A site made mostly of loops poses an awkward chemical problem: a binder must pair with exposed backbone groups and charged side chains that water already satisfies, while finding enough nonpolar surface to bury. Here that site belonged to a chitinase from Alphaproteobacteria.

Target sequence: MTTAKFYDVLRSSALFPRGLTPGQVKGMEALLDAAASLAVDETAYVLATAYHETAATMQPIAEYGKGRGHKYGVPGRNGGQVPYGRGFVQTTWDVNYERTDRELGLGGRLIANYDLLLTDYELAAKAAVLGMIEGWYTTKKLADYFAGGKCDYVGARRIINGTDKAQKIAGHAAFFAKALAGAST

Starting minibinder, 90 residues: MKTLEKVVKRPKYKGLFNTEESKKLLKKAEKLLDELWEEFSKKDPFDYDAYPEALKEFAGNMAYDFEAEGITLAQLSSIVNDYKEEAMKQ

A model of the two together, with the target as the first chain:
Amino acid sequence: MTTAKFYDVLRSSALFPRGLTPGQVKGMEALLDAAASLAVDETAYVLATAYHETAATMQPIAEYGKGRGHKYGVPGRNGGQVPYGRGFVQTTWDVNYERTDRELGLGGRLIANYDLLLTDYELAAKAAVLGMIEGWYTTKKLADYFAGGKCDYVGARRIINGTDKAQKIAGHAAFFAKALAGAST
Amino acid sequence: MKTLEKVVKRPKYKGLFNTEESKKLLKKAEKLLDELWEEFSKKDPFDYDAYPEALKEFAGNMAYDFEAEGITLAQLSSIVNDYKEEAMKQ
């Protein structure tokens, strides 16, 4: 796949009507690298999820409001850090930060600094992709919706959350899939 | 002094808004953030899901303009969160 062709398709798209910033490219490069073993439709869904969760900025972000008003929005058990959403898919709660650290073999690096999901694009992308592969958030996995000849973009919303915005994100995924397939030529 | 003016005068933001274009951008951001705060601060109970979602959408919509002025998304997000904390003190 030629990533230059992929970005050329995106620059002319309704998804990015003002073109692409260096930050958007950096974030998408990290996601594509982390998703290198995934099929086109799975990769498209990862990108569409990040597109929705980051308000199209395609960069790892901190939850606006930093958890105020939520049970997770107070200092937690890992050095008093507040486990509000961070990254491409908004890793939230101490248990999910701990799981991310363990599953990625980080040796406590993430537990010591939750903000690595904002500053280390490679780590943030790996966390997002592996979490979707393994069902860390809702128990639902990419394979539940894309294996065995399935391509269920609408149902795949359940990997991250309920069904809110499922159709909108599915539309984004269909476009990313076209862009990825077009770049293969 | 308006909320966003207080935030951007903090030392960590020194120099970010020193051109005419970036100052125009700051005024635009101030108006939009103040309008959002006015809308959401009237709600009872306060909607701790909807307001942060609106701030995320604001930051996403403005990110391109801020990047063009040399202000990264990380800096914009920090400013927006500091704005929120400052506004909620009122």

All structures and effects were computed rather than measured, with each outcome resting on a prediction model's rating of the interface.

The starting binder met the target with helices 3 and 4. Its P52, L55, K56, A59, S77, V80 and N81 surrounded target Y64, while its D65 and E85 formed salt bridges with target R18 and R68, respectively. This design was the first running best.

## Trial 1: positions 49, 65 and 85

Replacing D with H at position 49, D with Y at 65 and E with S at 85 made predicted affinity far lower. Binder D49 had hydrogen-bonded to target H70, and the other two acids had paired with arginines. Losing those charges plausibly hurt, but the model found no reliable arrangement in which to inspect new contacts.

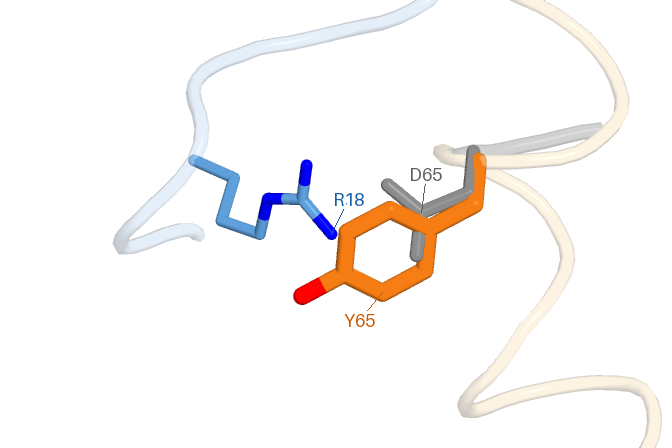
D to Y at position 65, overlaid on the earlier pose, with the old side chain gray, the new one orange and target R18 blue. Here and below, any dashes link polar atoms that lie close in one sampled model; the discussion ignores those that don't recur across predictions.

## Trial 2: position 81

A lone replacement, N to Q at position 81, sent computed binding sharply down. On helix 4, N81 had rested against target Y64 and K66 and hydrogen-bonded to the backbone of G65. Glutamine carries the same amide one carbon farther out, which may have fitted poorly in this design, though the variant's placement was too uncertain to tell.

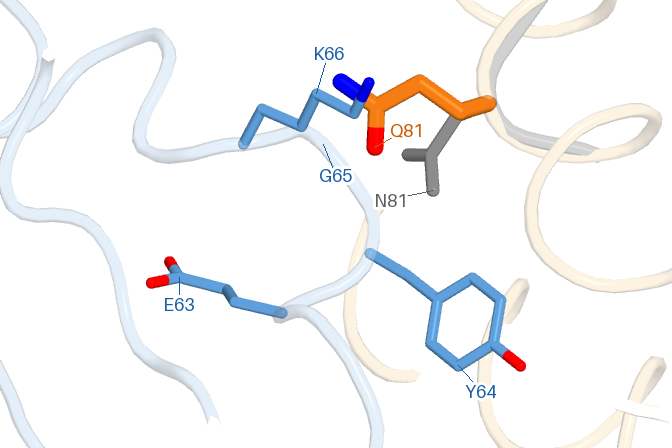
N to Q at position 81, overlaid on the earlier pose beside target E63, Y64, G65 and K66.

## Trial 3: positions 49, 56 and 81

D to L at position 49, K to Y at 56 and N to K at 81 were predicted to diminish binding greatly. The original residues had hydrogen-bonded to target H70 and the backbones of target E53 and G65. No dependable complex emerged, perhaps because three polar attachments were disturbed at once.

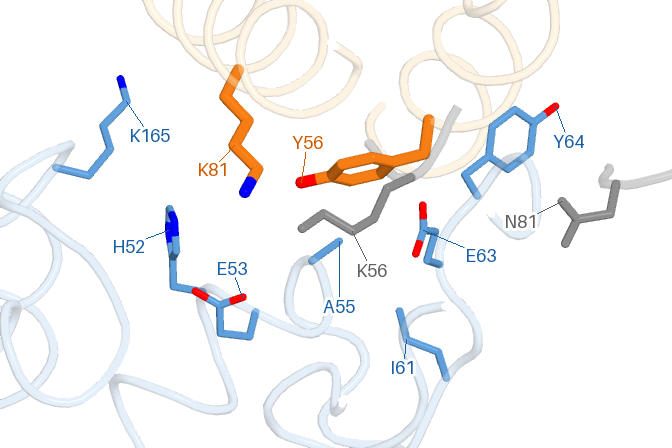
K to Y at position 56 and N to K at 81, with target residues including E53, I61, E63 and Y64.

## Trial 4: positions 49, 80 and 85

With D to Q at position 49, V to F at 80 and E to H at 85, the design was much less likely to bind, by the model. Its docking was unresolved. Phenylalanine may have crowded target Y64 where valine had fitted, and histidine lacked the negative charge that had paired with target R68.

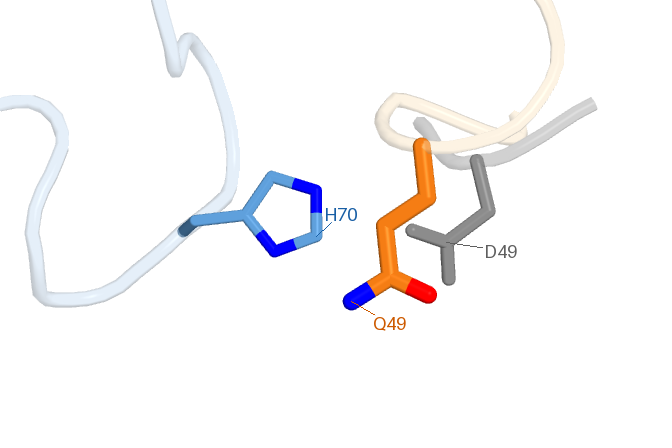
D to Q at position 49, superimposed on the earlier pose near target H70.

## Trial 5: positions 49, 80 and 81

D to S at position 49, V to I at 80 and N to R at 81 gave a design far inferior by the score. Two residues touching target Y64 grew, while the partner of target H70 shrank. Without a trustworthy structure the cause stayed unclear, and the starting design remained the running best.

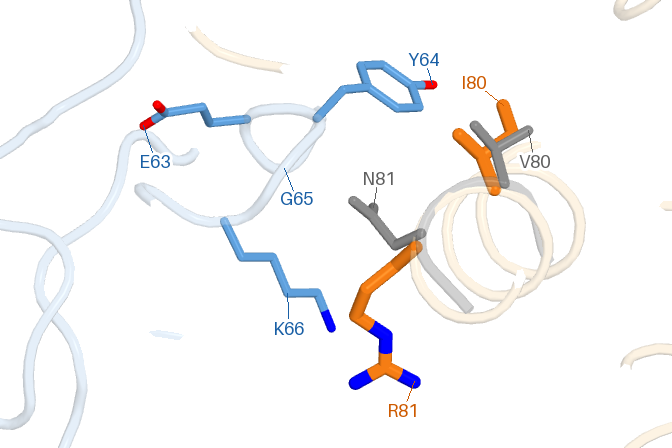
N to R at position 81 and V to I at 80, overlaid on the earlier pose beside target E63 through K66.

## Trial 6: positions 61, 81 and 88

N to Q at position 61, N to Q at 81 and M to F at 88 were together predicted to boost binding, and all three entered the running best. Binder Q81 kept the asparagine's contacts and added a hydrogen bond to the backbone of target E63. F88 lay against target R68, as methionine had, while position 61 still only grazed target R18.

The same Q81 had fared very badly alone in trial 2, so its effect evidently depended on its companions. Perhaps the flat F88 ring steadied helix 4 against the arginine, but neither companion was tested separately.

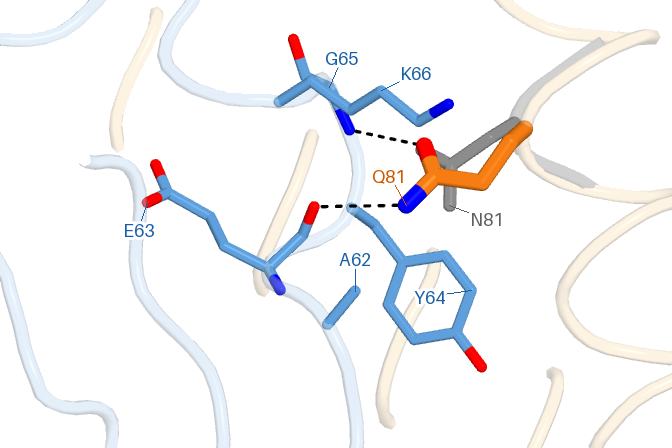
N to Q at position 81, with target A62 through K66.

## Trial 7: positions 48, 57 and 73

After Y to T at position 48, E to L at 57 and L to N at 73, computed binding went down steeply. Binder Y48 had covered target R68 and G69, L73 had leaned on target T57 and Q59, and E57 had scarcely reached target A55. Lost packing was a reasonable explanation, although the model could not place the variant reliably.

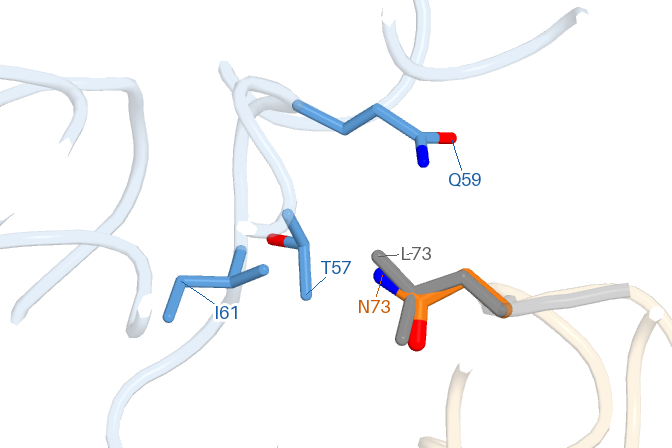
L to N at position 73, superimposed on the earlier pose near target T57, Q59 and I61.

## Trial 8: positions 48, 60 and 88

Y to T at position 48, G to Q at 60 and F to Y at 88 left predicted affinity much lower. No clear binding geometry remained. The ring against target R68 and G69 was again removed, and glutamine may have lacked room where binder G60 had skimmed target A55 and T57.

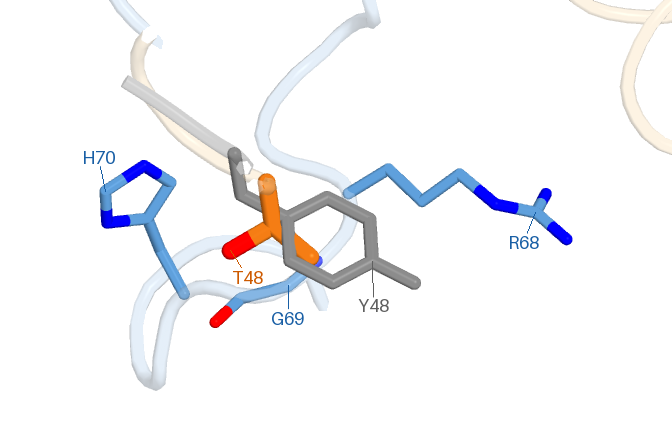
Y to T at position 48, overlaid on the earlier pose beside target R68, G69 and H70.

## Trial 9: positions 56, 60 and 64

K to R at position 56, G to S at 60 and Y to R at 64 made binding far less likely, by the model. The binder's own Y64 had touched target R18 and T21 and hydrogen-bonded to the R18 backbone. An arginine there could have repelled R18, while the other replacements added bulk near target A55. The predicted complex was too uncertain to check either idea.

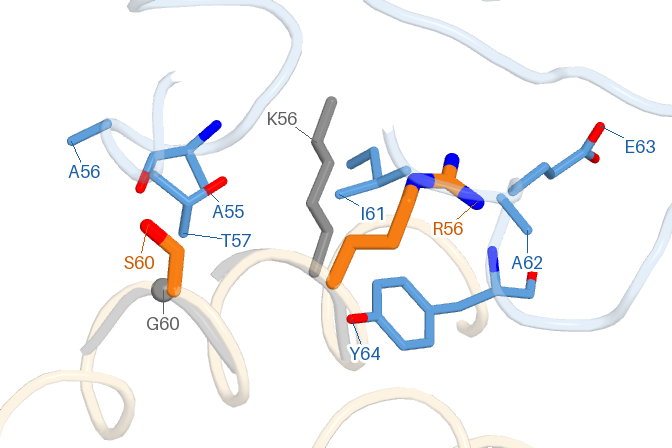
K to R at position 56 and G to S at 60, overlaid on the earlier pose with target residues including A55, T57, I61 and Y64.

## Trial 10: positions 60, 77 and 81

G to I at position 60, S to L at 77 and Q to I at 81 were predicted to diminish binding severely. Hydrocarbon side chains could not reproduce the hydrogen bonds from binder S77 to target Y64 or from Q81 to the target backbone. That loss, or crowding at position 60, may explain why the variant found no settled position.

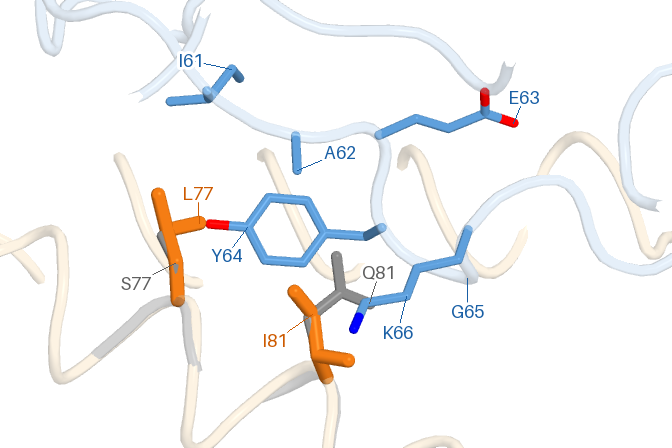
Q to I at position 81 and S to L at 77, superimposed on the earlier pose beside target I61 through K66.

## Trial 11: positions 52, 53 and 84

With P to D at position 52, E to K at 53 and K to Y at 84, predicted affinity was higher, and this became the running best. Binder K84 had held a positive charge near target R68. Tyrosine removed that likely repulsion and lay against target Y64 as well as G65. D52 exchanged proline's packing for hydrogen bonds to the backbone of those same two residues.

Elsewhere, binder K56 switched its hydrogen bond from target E53 to Q90, and binder Y64 gained bonds to target G19 and Q24. Not every change looked helpful: binder K53 sat near the like-charged target K165, and Y48 lost its backbone bond to target H70.

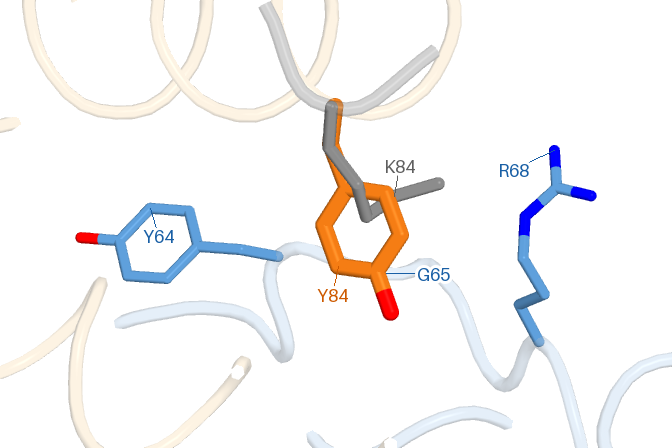
K to Y at position 84, with target Y64, G65 and R68.

## Trial 12: positions 48, 49 and 81

The combination of Y to I at position 48, D to N at 49 and Q to V at 81 was inferior by the score. Binder N49 preserved the hydrogen bond to target H70, making the other replacements likelier causes. I48 no longer reached target G69, and V81 kept its packing but could not bond to the backbone of target E63.

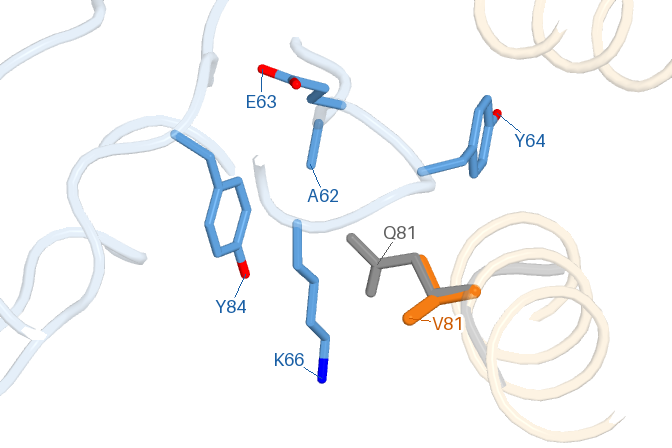
Q to V at position 81, with target residues including E63, Y64 and K66.

## Trial 13: position 85

E to D at position 85 made computed binding go up, and the replacement joined the running best. By this stage binder E85 only brushed target R68, and the shorter aspartate restored the salt bridge. Binder Y84 also gained contact with R68, and a hydrogen bond to target G65 passed from binder D52 to Q81. Since charge was unchanged, the benefit probably came from better placement of the carboxylate.

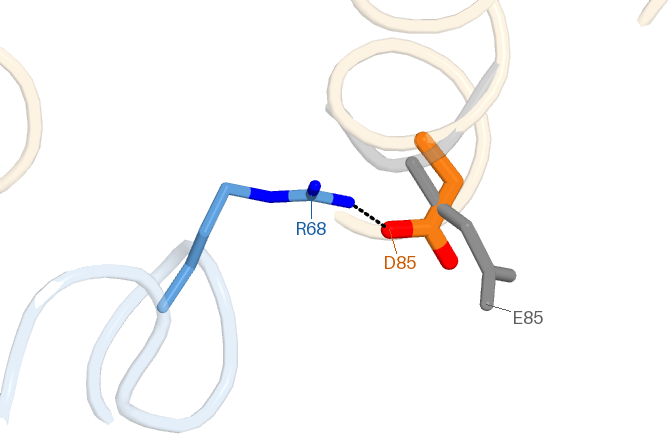
E to D at position 85, with target R68.

## Trial 14: positions 84, 85 and 88

Y to R at position 84, D to E at 85 and F to N at 88 lowered predicted affinity. All three faced target R68: R84 brought a like charge close, E85 gave up the salt bridge, and N88 hardly made contact. Position 84 also stopped touching target Y64. Undoing the previous trial probably accounted for at least part of the decline.

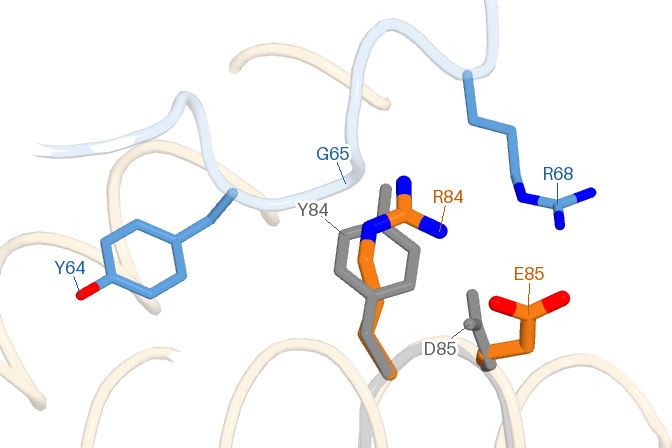
Y to R at position 84 and D to E at 85, with target Y64, G65 and R68.

## Trial 15: positions 65, 81 and 84

D to E at position 65, Q to R at 81 and Y to F at 84 left the design less likely to bind, by the model. Binder E65 maintained the salt bridge with target R18. However, R81 bonded to the target backbone only at E63, losing G65, and the rings at 84 and 88 both lost contact with target R68. A looser hold on this loop was the likely cost.

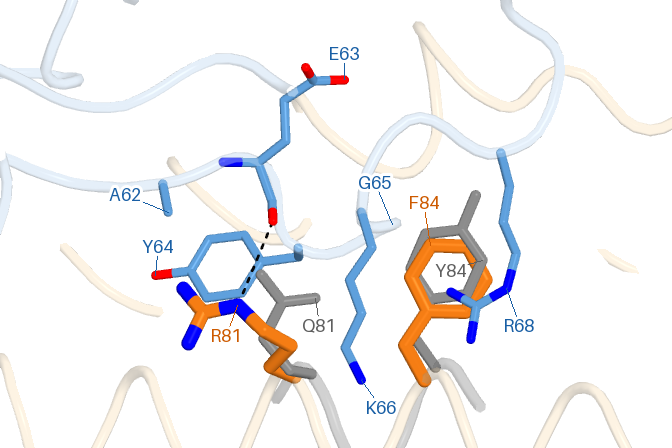
Q to R at position 81 and Y to F at 84, with target A62 through K66 and R68.

## Trial 16: position 56

K to L at position 56 was predicted to diminish binding. Lysine had laid its carbon chain along target I61 and Y64 and hydrogen-bonded to Q90. Leucine touched target T54, A55 and Y64 but offered no polar tip, and binder D52 also lost its bond to the target backbone. Nonpolar contact alone apparently did not compensate.

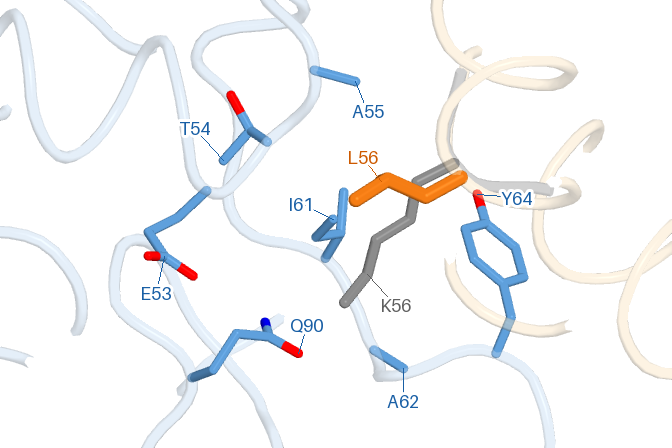
K to L at position 56, with target residues including T54, A55, I61, Y64 and Q90.

## What this target wants

The best design overall came from trial 13 and was far superior to the start by the score. It carried D52, K53, Q61, Q81, Y84, D85 and F88.

Final sequence: MKTLEKVVKRPKYKGLFNTEESKKLLKKAEKLLDELWEEFSKKDPFDYDAYDKALKEFAGQMAYDFEAEGITLAQLSSIVQDYYDEAFKQ

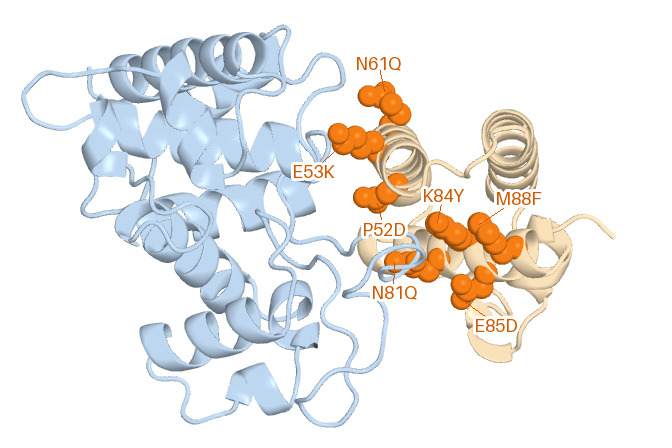
The final complex, with the target pale blue, the binder pale orange and side chains that differ from the start as orange spheres.

The predictions favor a binder that encloses target Y64 and hydrogen-bonds to the backbone around it. Binder L55, V80 and Y84 supplied packing, D52 and S77 supplied short polar groups, and K56 combined a long chain with a hydrogen-bond donor. Position 81 suited an amide, though glutamine was favored only alongside other replacements.

Around target R68, the predictions favor a short acid at binder position 85 and aromatic rings at 48, 84 and 88. Elsewhere they support keeping a hydrogen-bonding group at 49 for target H70, tyrosine at 64 and an acid at 65 for target R18, and leucine at 73 for target T57 and Q59.

They argue against positive charges beside the target's arginines, nonpolar replacements at binder positions 56, 77 and 81, and extra bulk at 60 or 80. Most of these preferences were inferred from grouped replacements, since only positions 56, 81 and 85 were tested alone.